# Editing a nanobody against adenosylmethionine decarboxylase

Target, adenosylmethionine decarboxylase from Betaproteobacteria: MDDTGYHYIIDMKVRSAAVLNSPLLLQRIFDEALLSFTVLKSDYFQFSGGGEGVTGFFLLSESHCSYHTYPENNYIAIDVFTCGKDPGNIAAILAKSLDAVTYNSRYILRGSKQAGLVMQQNKFAALTS

Starting nanobody: EVQLVESGGGLVQPGGSLRLSCAASGRTEGIYIVGWFRQAPGKGRELVASISWETGRTYYPDSVEGRFTISRDNAKRMVYLQMNSLRAEDTAVYYCAAKALDYPANEYAYWGQGTQVTVSS

Structure prediction before any mutation:
Amino acid sequence: MDDTGYHYIIDMKVRSAAVLNSPLLLQRIFDEALLSFTVLKSDYFQFSGGGEGVTGFFLLSESHCSYHTYPENNYIAIDVFTCGKDPGNIAAILAKSLDAVTYNSRYILRGSKQAGLVMQQNKFAALTS
Amino acid sequence: EVQLVESGGGLVQPGGSLRLSCAASGRTEGIYIVGWFRQAPGKGRELVASISWETGRTYYPDSVEGRFTISRDNAKRMVYLQMNSLRAEDTAVYYCAAKALDYPANEYAYWGQGTQVTVSS
């Protein structure tokens, strides 16, 4: 069974802070961007008081997607982690929907093959003995 | 408050084509994604096509890619599924379903009654 995952790490600056403090609109934008995935659960939390912003997530059958907005900086941090399936142009889709001014997207491969560094080091096993 | 009604199902030979229609009525202004699902006997429901109501962006799983096409006509409140190159494994009840703003993002809030598609020689 292939357990390879694609973990996209995306940073975006957006034109309008208004969308970054609109949780229902954010959930719709992300749900539309995740059209090719099965969303099992989703939720969000909108901050108030001294800071504004929304933290939201989507539990997917293939893993997860989450975001954290910083309206004061016109900034949103986005994680998209999917197993067995490359999410393709997810950053470009989100950038268009969020009206991004600039963004950076990179990914890390995840999977059992990547855990080889832990197998080469038995320091934790010695500490628990 | 939203009603979805499918039509266009029937019996067709392998390699044939069918066009399914989904008519939406009621308070449709909150709908943002429409999907077609199918359920074969003894199996769970599976998504076979979806479309963003606003942008028209679409998705298809590998099993139907290149054979099925979803489209919409927002003025008529219609969504269509064109099914070409039909195979025996496409036999199922097909359902139209919609997501709406006032429901959780992980739920299709509204479902049609289903229409039977049978592919048989």
């Amino acid at each position: 069974m292939d357990d390879t995952g694609y973990h996209y790490i995306i940073d975006m600056k957006v034109r309008s802070a208004a969308v970054l403090n609109s949780p229902l609109l954010l959930q719709r934008i992300f749900d539309e961007a995740l059209l090719s995935f099965t969303v099992l659960k989703s939720d969000y939390f909108q901050f108030s008081g001294g800071g504004e912003g929304v933290t939201g997530f989507f539990l997917l059958s293939e893993s997860h997607c989450s975001y954290h907005t910083y309206p004061e900086n016109n900034y949103i941090a986005i994680d998209v982690f999917t197993c067995g399936k490359d999410p393709g142009n997810i950053a470009a889709i989100l950038a268009k929907s969020l009206d991004a001014v600039t963004y950076n997207s990179r990914y890390i491969l995840r999977g059992s093959k990547q855990a080889g560094l832990v197998m080469q080091q038995n320091k934790f096993a010695a500490l628990t003995s | 408050e939203v009603q979805l009604v499918e039509s266009g199902g029937g019996l067709v030979q392998p390699g044939g084509s069918l066009r399914l229609s989904c008519a939406a009525s009621g308070r449709t202004e909150g709908i943002y994604i429409v999907g077609w699902f199918r359920q074969a006997p003894g199996k769970g429901r599976e998504l076979v096509a979806s479309i963003s109501w606003e942008t028209g962006r679409t998705y298809y799983p590998d099993s139907v890619e290149g054979r099925f096409t979803i489209s919409r006509d927002n003025a008529k409140r219609m969504v269509y599924l064109q099914m070409n190159s039909l195979r025996a494994e496409d036999t199922a009840v097909y359902y139209c379903a919609a997501k709406a703003l006032d429901y959780p993002a992980n739920e299709y809030a509204y479902w049609g009654q289903g229409t039977q598609v049978t592919v048989s020689s």

The site centers on a helical stretch of the target carrying L24, Q27, R28, D31 and E32. It continues through a loop with L35, S36 and V39 into the strand L40 to S42, with I93 and S97 nearby. Numbering runs sequentially along each chain, without an antibody scheme.

All structures and binding effects here are computed, not measured. Each round edits the binder's parent sequence, meaning the best design so far.

## Round 1

Problem: What does I33->K + E54->D + Y59->T do to the strength of the complex?

Solution: It is predicted to weaken it greatly, leaving no reliable pose. Binder I33 and Y59 both rest against target L35, while E54 only grazes target R28. A charged lysine and a small threonine probably cover that leucine poorly.

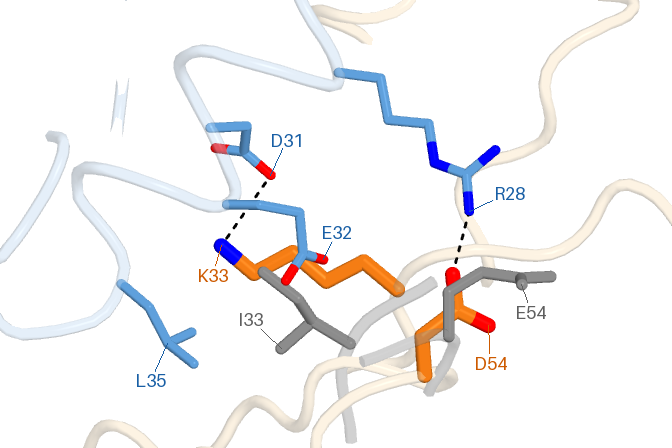
I33->K and E54->D near target R28, D31, E32 and L35, with old side chains gray, new ones orange and target residues blue. Each close-up shows one of several predicted models, with close polar atoms joined by dashes; the discussion ignores those that don't recur across predictions.

## Round 2

Problem: Does the P104->L + E107->R variant lose affinity?

Solution: Yes, a large loss is predicted. Neither CDR3 position holds steady contact before or after. Elsewhere, binder N106 gains a backbone hydrogen bond to target S42, but packing on target R28, V39 and I93 falls away, suggesting an indirect effect through loop shape.

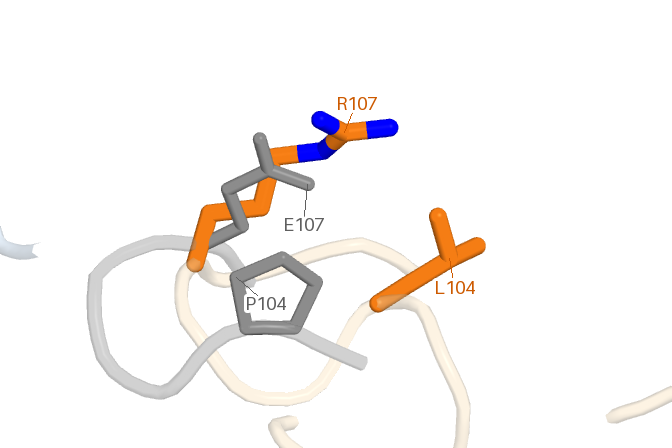
P104->L and E107->R, with the old binder overlaid on the new pose and no target residue close enough to draw.

## Round 3

Problem: R57->I + Y59->F + A105->N: keep or toss?

Solution: Toss; modelled binding worsens. Binder I57 and F59 preserve the packing around target L35, but isoleucine cannot supply arginine's hydrogen bond to the target's E32 backbone. Binder positions 99 and 105 also stop packing against target D31. Either loss could contribute.

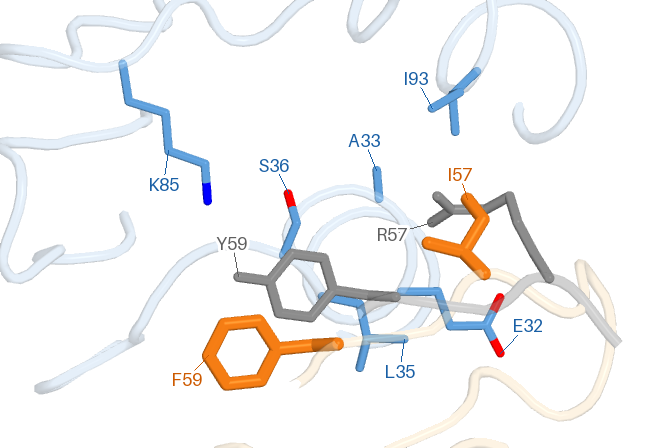
R57->I and Y59->F near target E32, L35, S36 and I93.

## Round 4

Problem: Is Y32->R + Y59->W affinity-enhancing, affinity-reducing or neutral?

Solution: Strongly affinity-reducing in the prediction, with no dependable pose. Binder Y32, in CDR1, lies across target R28, D31 and E32 and hydrogen-bonds to D31. Arginine there might repel R28, and tryptophan at 59 might crowd target L35.

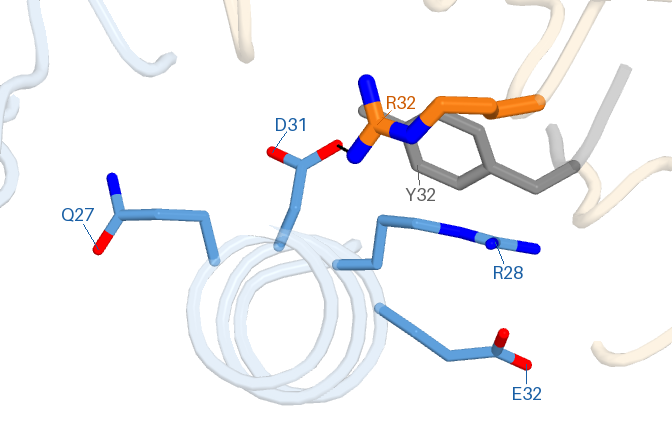
Y32->R near target Q27, R28, D31 and E32.

## Round 5

Problem: If the binder carried E54->Y + N106->G, would binding get stronger?

Solution: Yes, it is predicted to, and this becomes the parent sequence. In CDR2, Y54 packs against target R28 and hydrogen-bonds to it, where glutamate hardly reached. In CDR3, G106 gives up asparagine's contacts with target V39 to K41, but its backbone bonds to target D31, and binder A105's backbone bonds to target S42. Removing the side chain may let the loop settle closer.

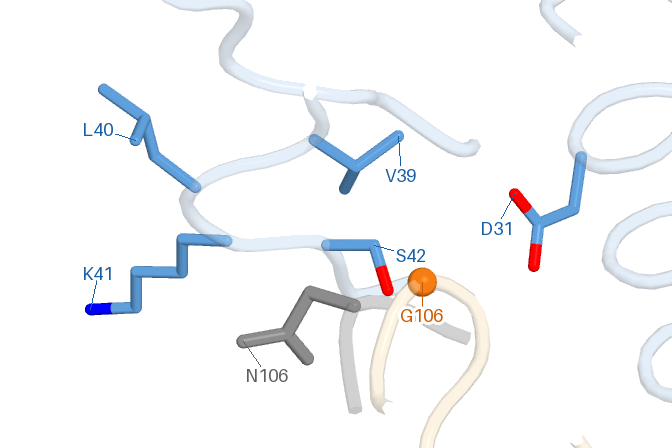
N106->G near target D31, V39, L40, K41 and S42.

## Round 6

Problem: Claim: Y32->F + G106->N binds better than the parent sequence. Agree or disagree?

Solution: Disagree; predicted binding is much worse. Binder F32 lacks the hydroxyl that bonded to target D31, and N106 trades glycine's backbone bond to that aspartate for packing on target V39 and K41. New CDR2 contacts with target E32 apparently cannot compensate.

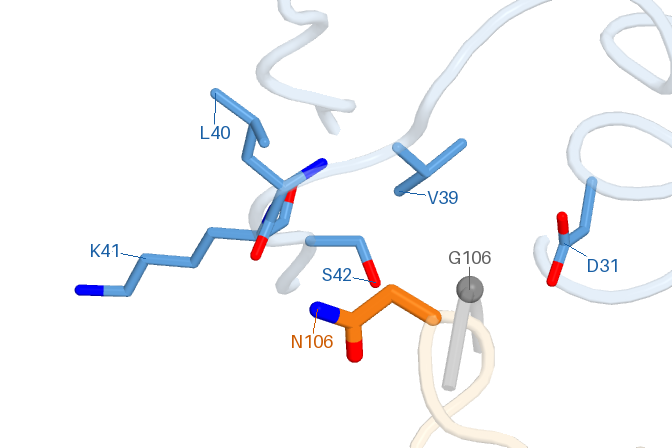
G106->N near target D31, V39, K41 and S42.

## Round 7

Problem: What does Y54->R + R57->Y + G106->S do to the strength of the complex?

Solution: It weakens the modelled complex sharply. Binder R54 puts a positive charge beside target R28. Y57 touches target L35 but loses the E32 backbone bond and the I93 contact. S106 meets target V39 and drops the bond to D31. All three are plausible culprits.

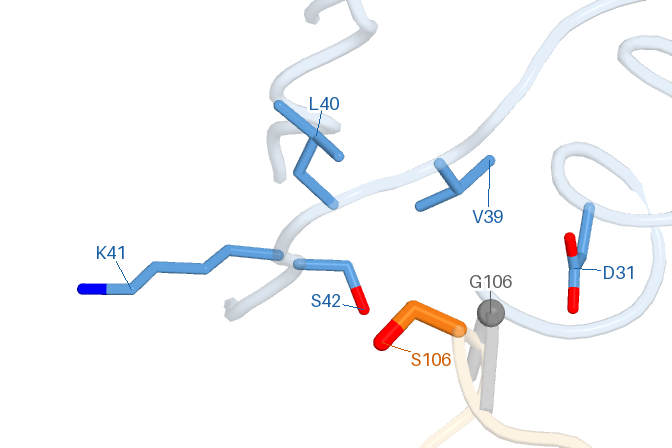
G106->S near target D31, V39, L40 and S42.

## Round 8

Problem: Does the Y103->N + A105->N variant lose affinity?

Solution: No, it gains predicted affinity and becomes the parent sequence. Binder position 103 has no lasting contact either way. N105 gives up alanine's packing on target Q27, D31 and F58 and adds a backbone-to-backbone bond with target S42. Binder G106 releases D31, while S52 and Y54 gain bonds to target E32. The loops seem to reseat, though neither edit can be credited alone.

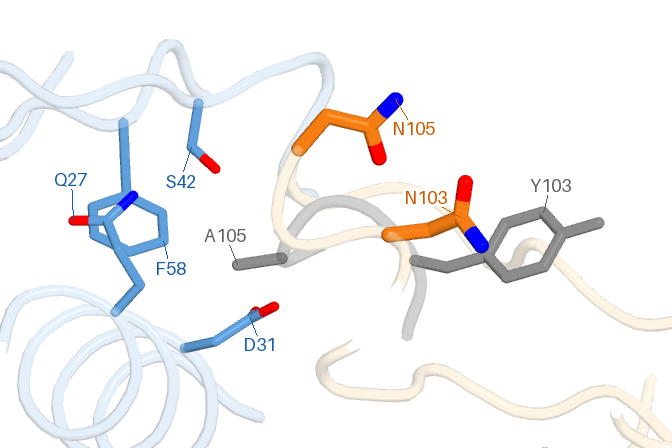
A105->N and Y103->N near target Q27, D31, S42 and F58.

## Round 9

Problem: Y54->E + G106->N: keep or toss?

Solution: Toss; computed binding falls steeply. Binder E54 loses tyrosine's packing on target R28 and E32 and brings a negative charge near E32. N106 still bonds to target S42, but the backbone bonds from binder 104, 105 and 106 to that serine are disrupted, as though the added side chain displaces the loop.

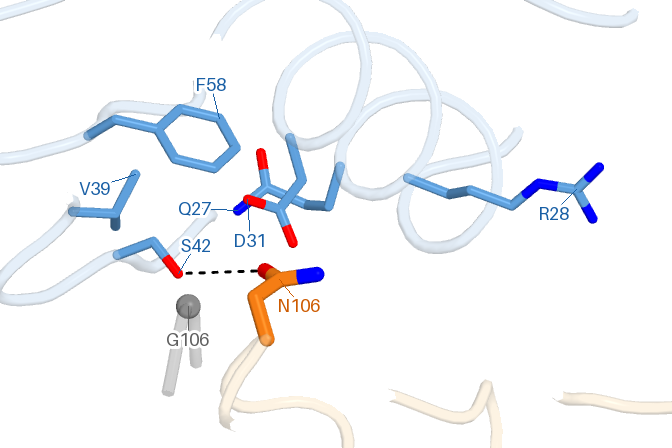
G106->N near target D31, V39 and S42.

## Round 10

Problem: Is Y54->E + N105->A + G106->N affinity-enhancing, affinity-reducing or neutral?

Solution: Affinity-reducing, by prediction. Binder E54 only brushes target R28, A105 returns to target Q27 and D31, and N106 to V39. The backbone bonds to target S42 disappear. Only A105 separates this from round 9, and the loss is smaller, so the value of N105 appears to depend on the surrounding design.

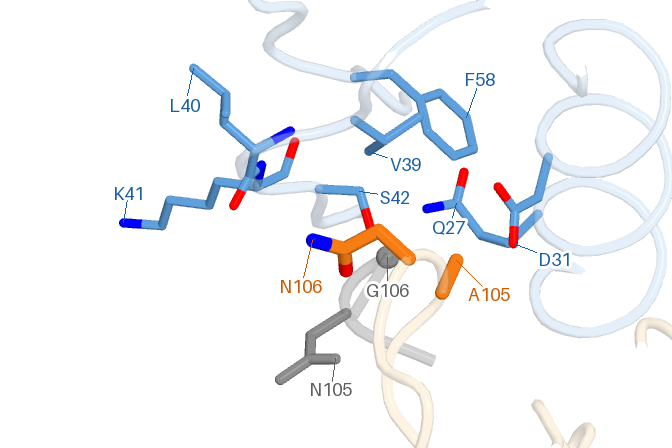
G106->N and N105->A near target Q27, D31, V39 and S42.

## Round 11

Problem: If the binder carried Y54->R + P104->Y, would binding get stronger?

Solution: No, it is expected to weaken substantially. Binder R54 forms a salt bridge with target E32 but again sits beside the like-charged R28, and binder S52 loses hold of E32. Y104 keeps target L24 and reaches Q27, at the cost of the S42 bond. With opposite target charges so close together, position 54 may suit a neutral residue best.

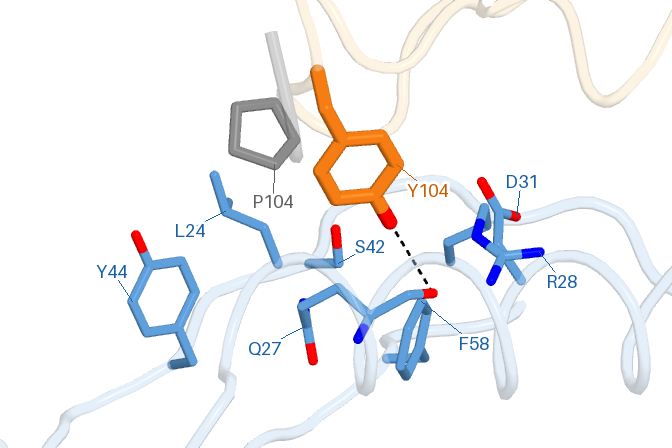
P104->Y near target L24, Q27, R28 and S42.

## Round 12

Problem: Claim: W53->T + P104->L binds better than the parent sequence. Agree or disagree?

Solution: Disagree; the prediction is about equal, so the parent sequence stays. Binder L104 drops the S42 bond but spreads over target P23, L24, Q27 and Y44. Meanwhile, binder positions 53 and 54 let go of target E32, and L101 leaves R28. Gains and losses may cancel.

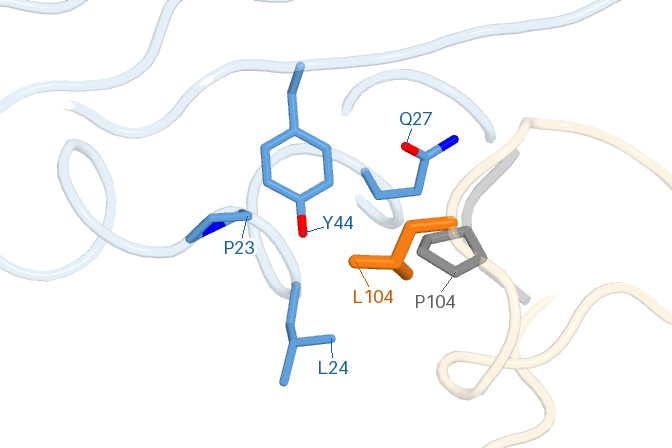
P104->L near target P23, L24, Q27 and Y44.

## Round 13

Problem: What does G30->S + D102->E + E107->R do to the strength of the complex?

Solution: Nothing notable is predicted, and the edits are dropped. Binder positions 30 and 102 stay off the interface. R107 adds a hydrogen bond to the target's L40 backbone, which brings no evident benefit.

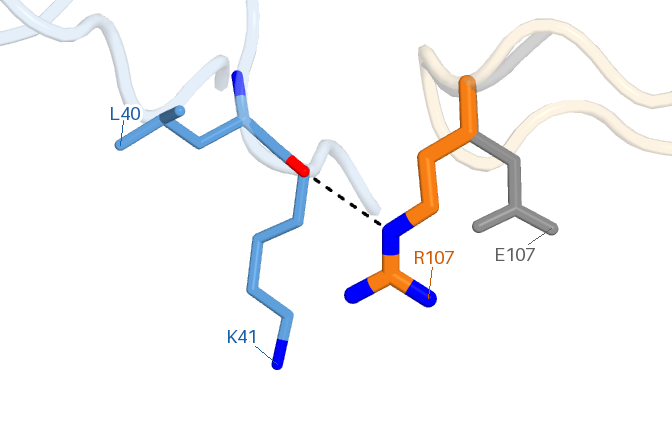
E107->R near target L40 and K41.

## Round 14

Problem: Does the Y32->H + L101->D variant lose affinity?

Solution: Yes, the modelled loss is large. Binder H32 retains tyrosine's contacts with target R28 and D31. D101 scarcely meets R28, despite the opposite charge, whereas leucine packed against it. Binder I33 and Y54 also slip off target E32. Arginine's long stem may favor a nonpolar neighbor, though histidine could share the blame.

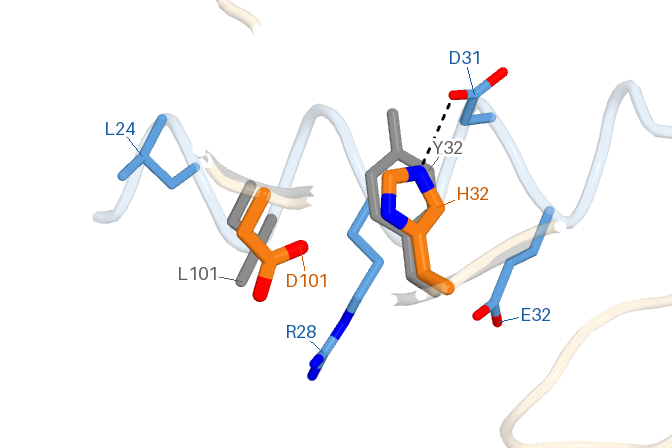
Y32->H and L101->D near target L24, R28, D31 and E32.

## Round 15

Problem: S52->L + W53->L: keep or toss?

Solution: Toss; predicted binding is far worse, and no convincing pose remains. Binder S52 and the W53 backbone both hydrogen-bond to target E32. Leucine at 52 offers bulk without a hydroxyl, probably a poor match for a carboxylate, and replacing W53 may also reshape CDR2.

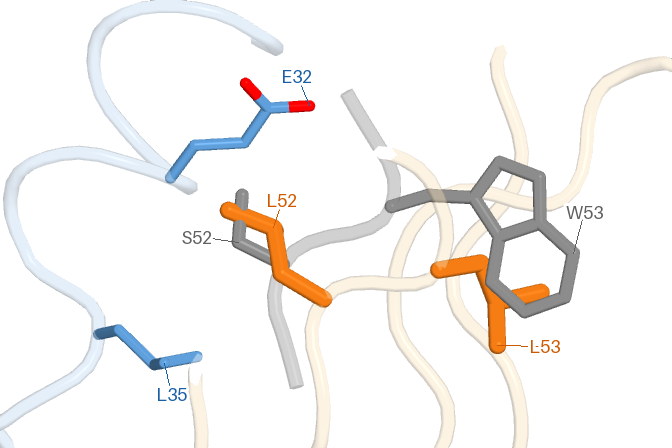
S52->L and W53->L near target E32 and L35.

## Round 16

Problem: Is T55->Q + A100->S + P104->L affinity-enhancing, affinity-reducing or neutral?

Solution: Affinity-enhancing in the prediction, and the edits are kept. Binder T55 only skimmed the target, but the longer Q55 hydrogen-bonds to target S97 and the I29 and A33 backbones, while its own backbone bonds to E32. Binder R57 also gains target A33. L104 packs on target L24 and Q27, some bonding to S42 is lost, and S100 makes no steady contact. Glutamine's reach is a likely contributor, although it is never tested alone.

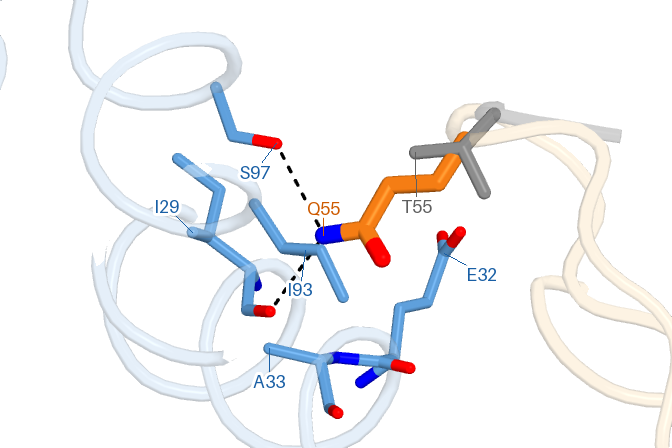
T55->Q near target I29, E32, A33, I93 and S97.

## The resulting design

Round 16 gives the best design overall: EVQLVESGGGLVQPGGSLRLSCAASGRTEGIYIVGWFRQAPGKGRELVASISWYQGRTYYPDSVEGRFTISRDNAKRMVYLQMNSLRAEDTAVYYCAAKSLDNLNGEYAYWGQGTQVTVSS

It carries E54->Y + T55->Q + A100->S + Y103->N + P104->L + A105->N + N106->G. Its interface is modelled confidently, and its predicted binding is far better than the starting nanobody's.

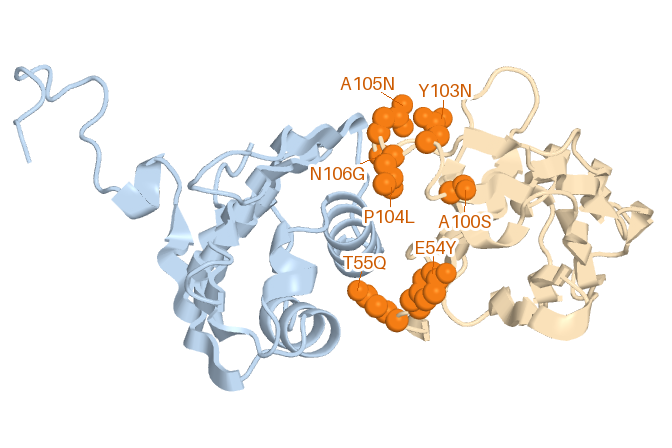
The final complex, with the target pale blue, the binder pale orange and side chains that differ from the start as orange spheres.

## What this target wants

Because edits come in groups, single-position preferences are inferences. Around target R28 and D31, the predictions favor tyrosines at binder 32 and 54, nonpolar leucine at 101, and K99 for its salt bridge to D31. Around target E32 and A33, they favor hydrogen-bond donors: small S52, longer Q55 and R57. Binder I33 and Y59 provide nonpolar cover for target L35.

In CDR3, the predictions favor backbone bonding to target S42 through N105 and G106, with L104 against target L24. Context matters here, since N105 and L104 also appear in designs that fare worse.

The predictions argue against charge at binder 54 or 101, bulk at 52, replacing Y32 or R57, and putting a side chain back on 106.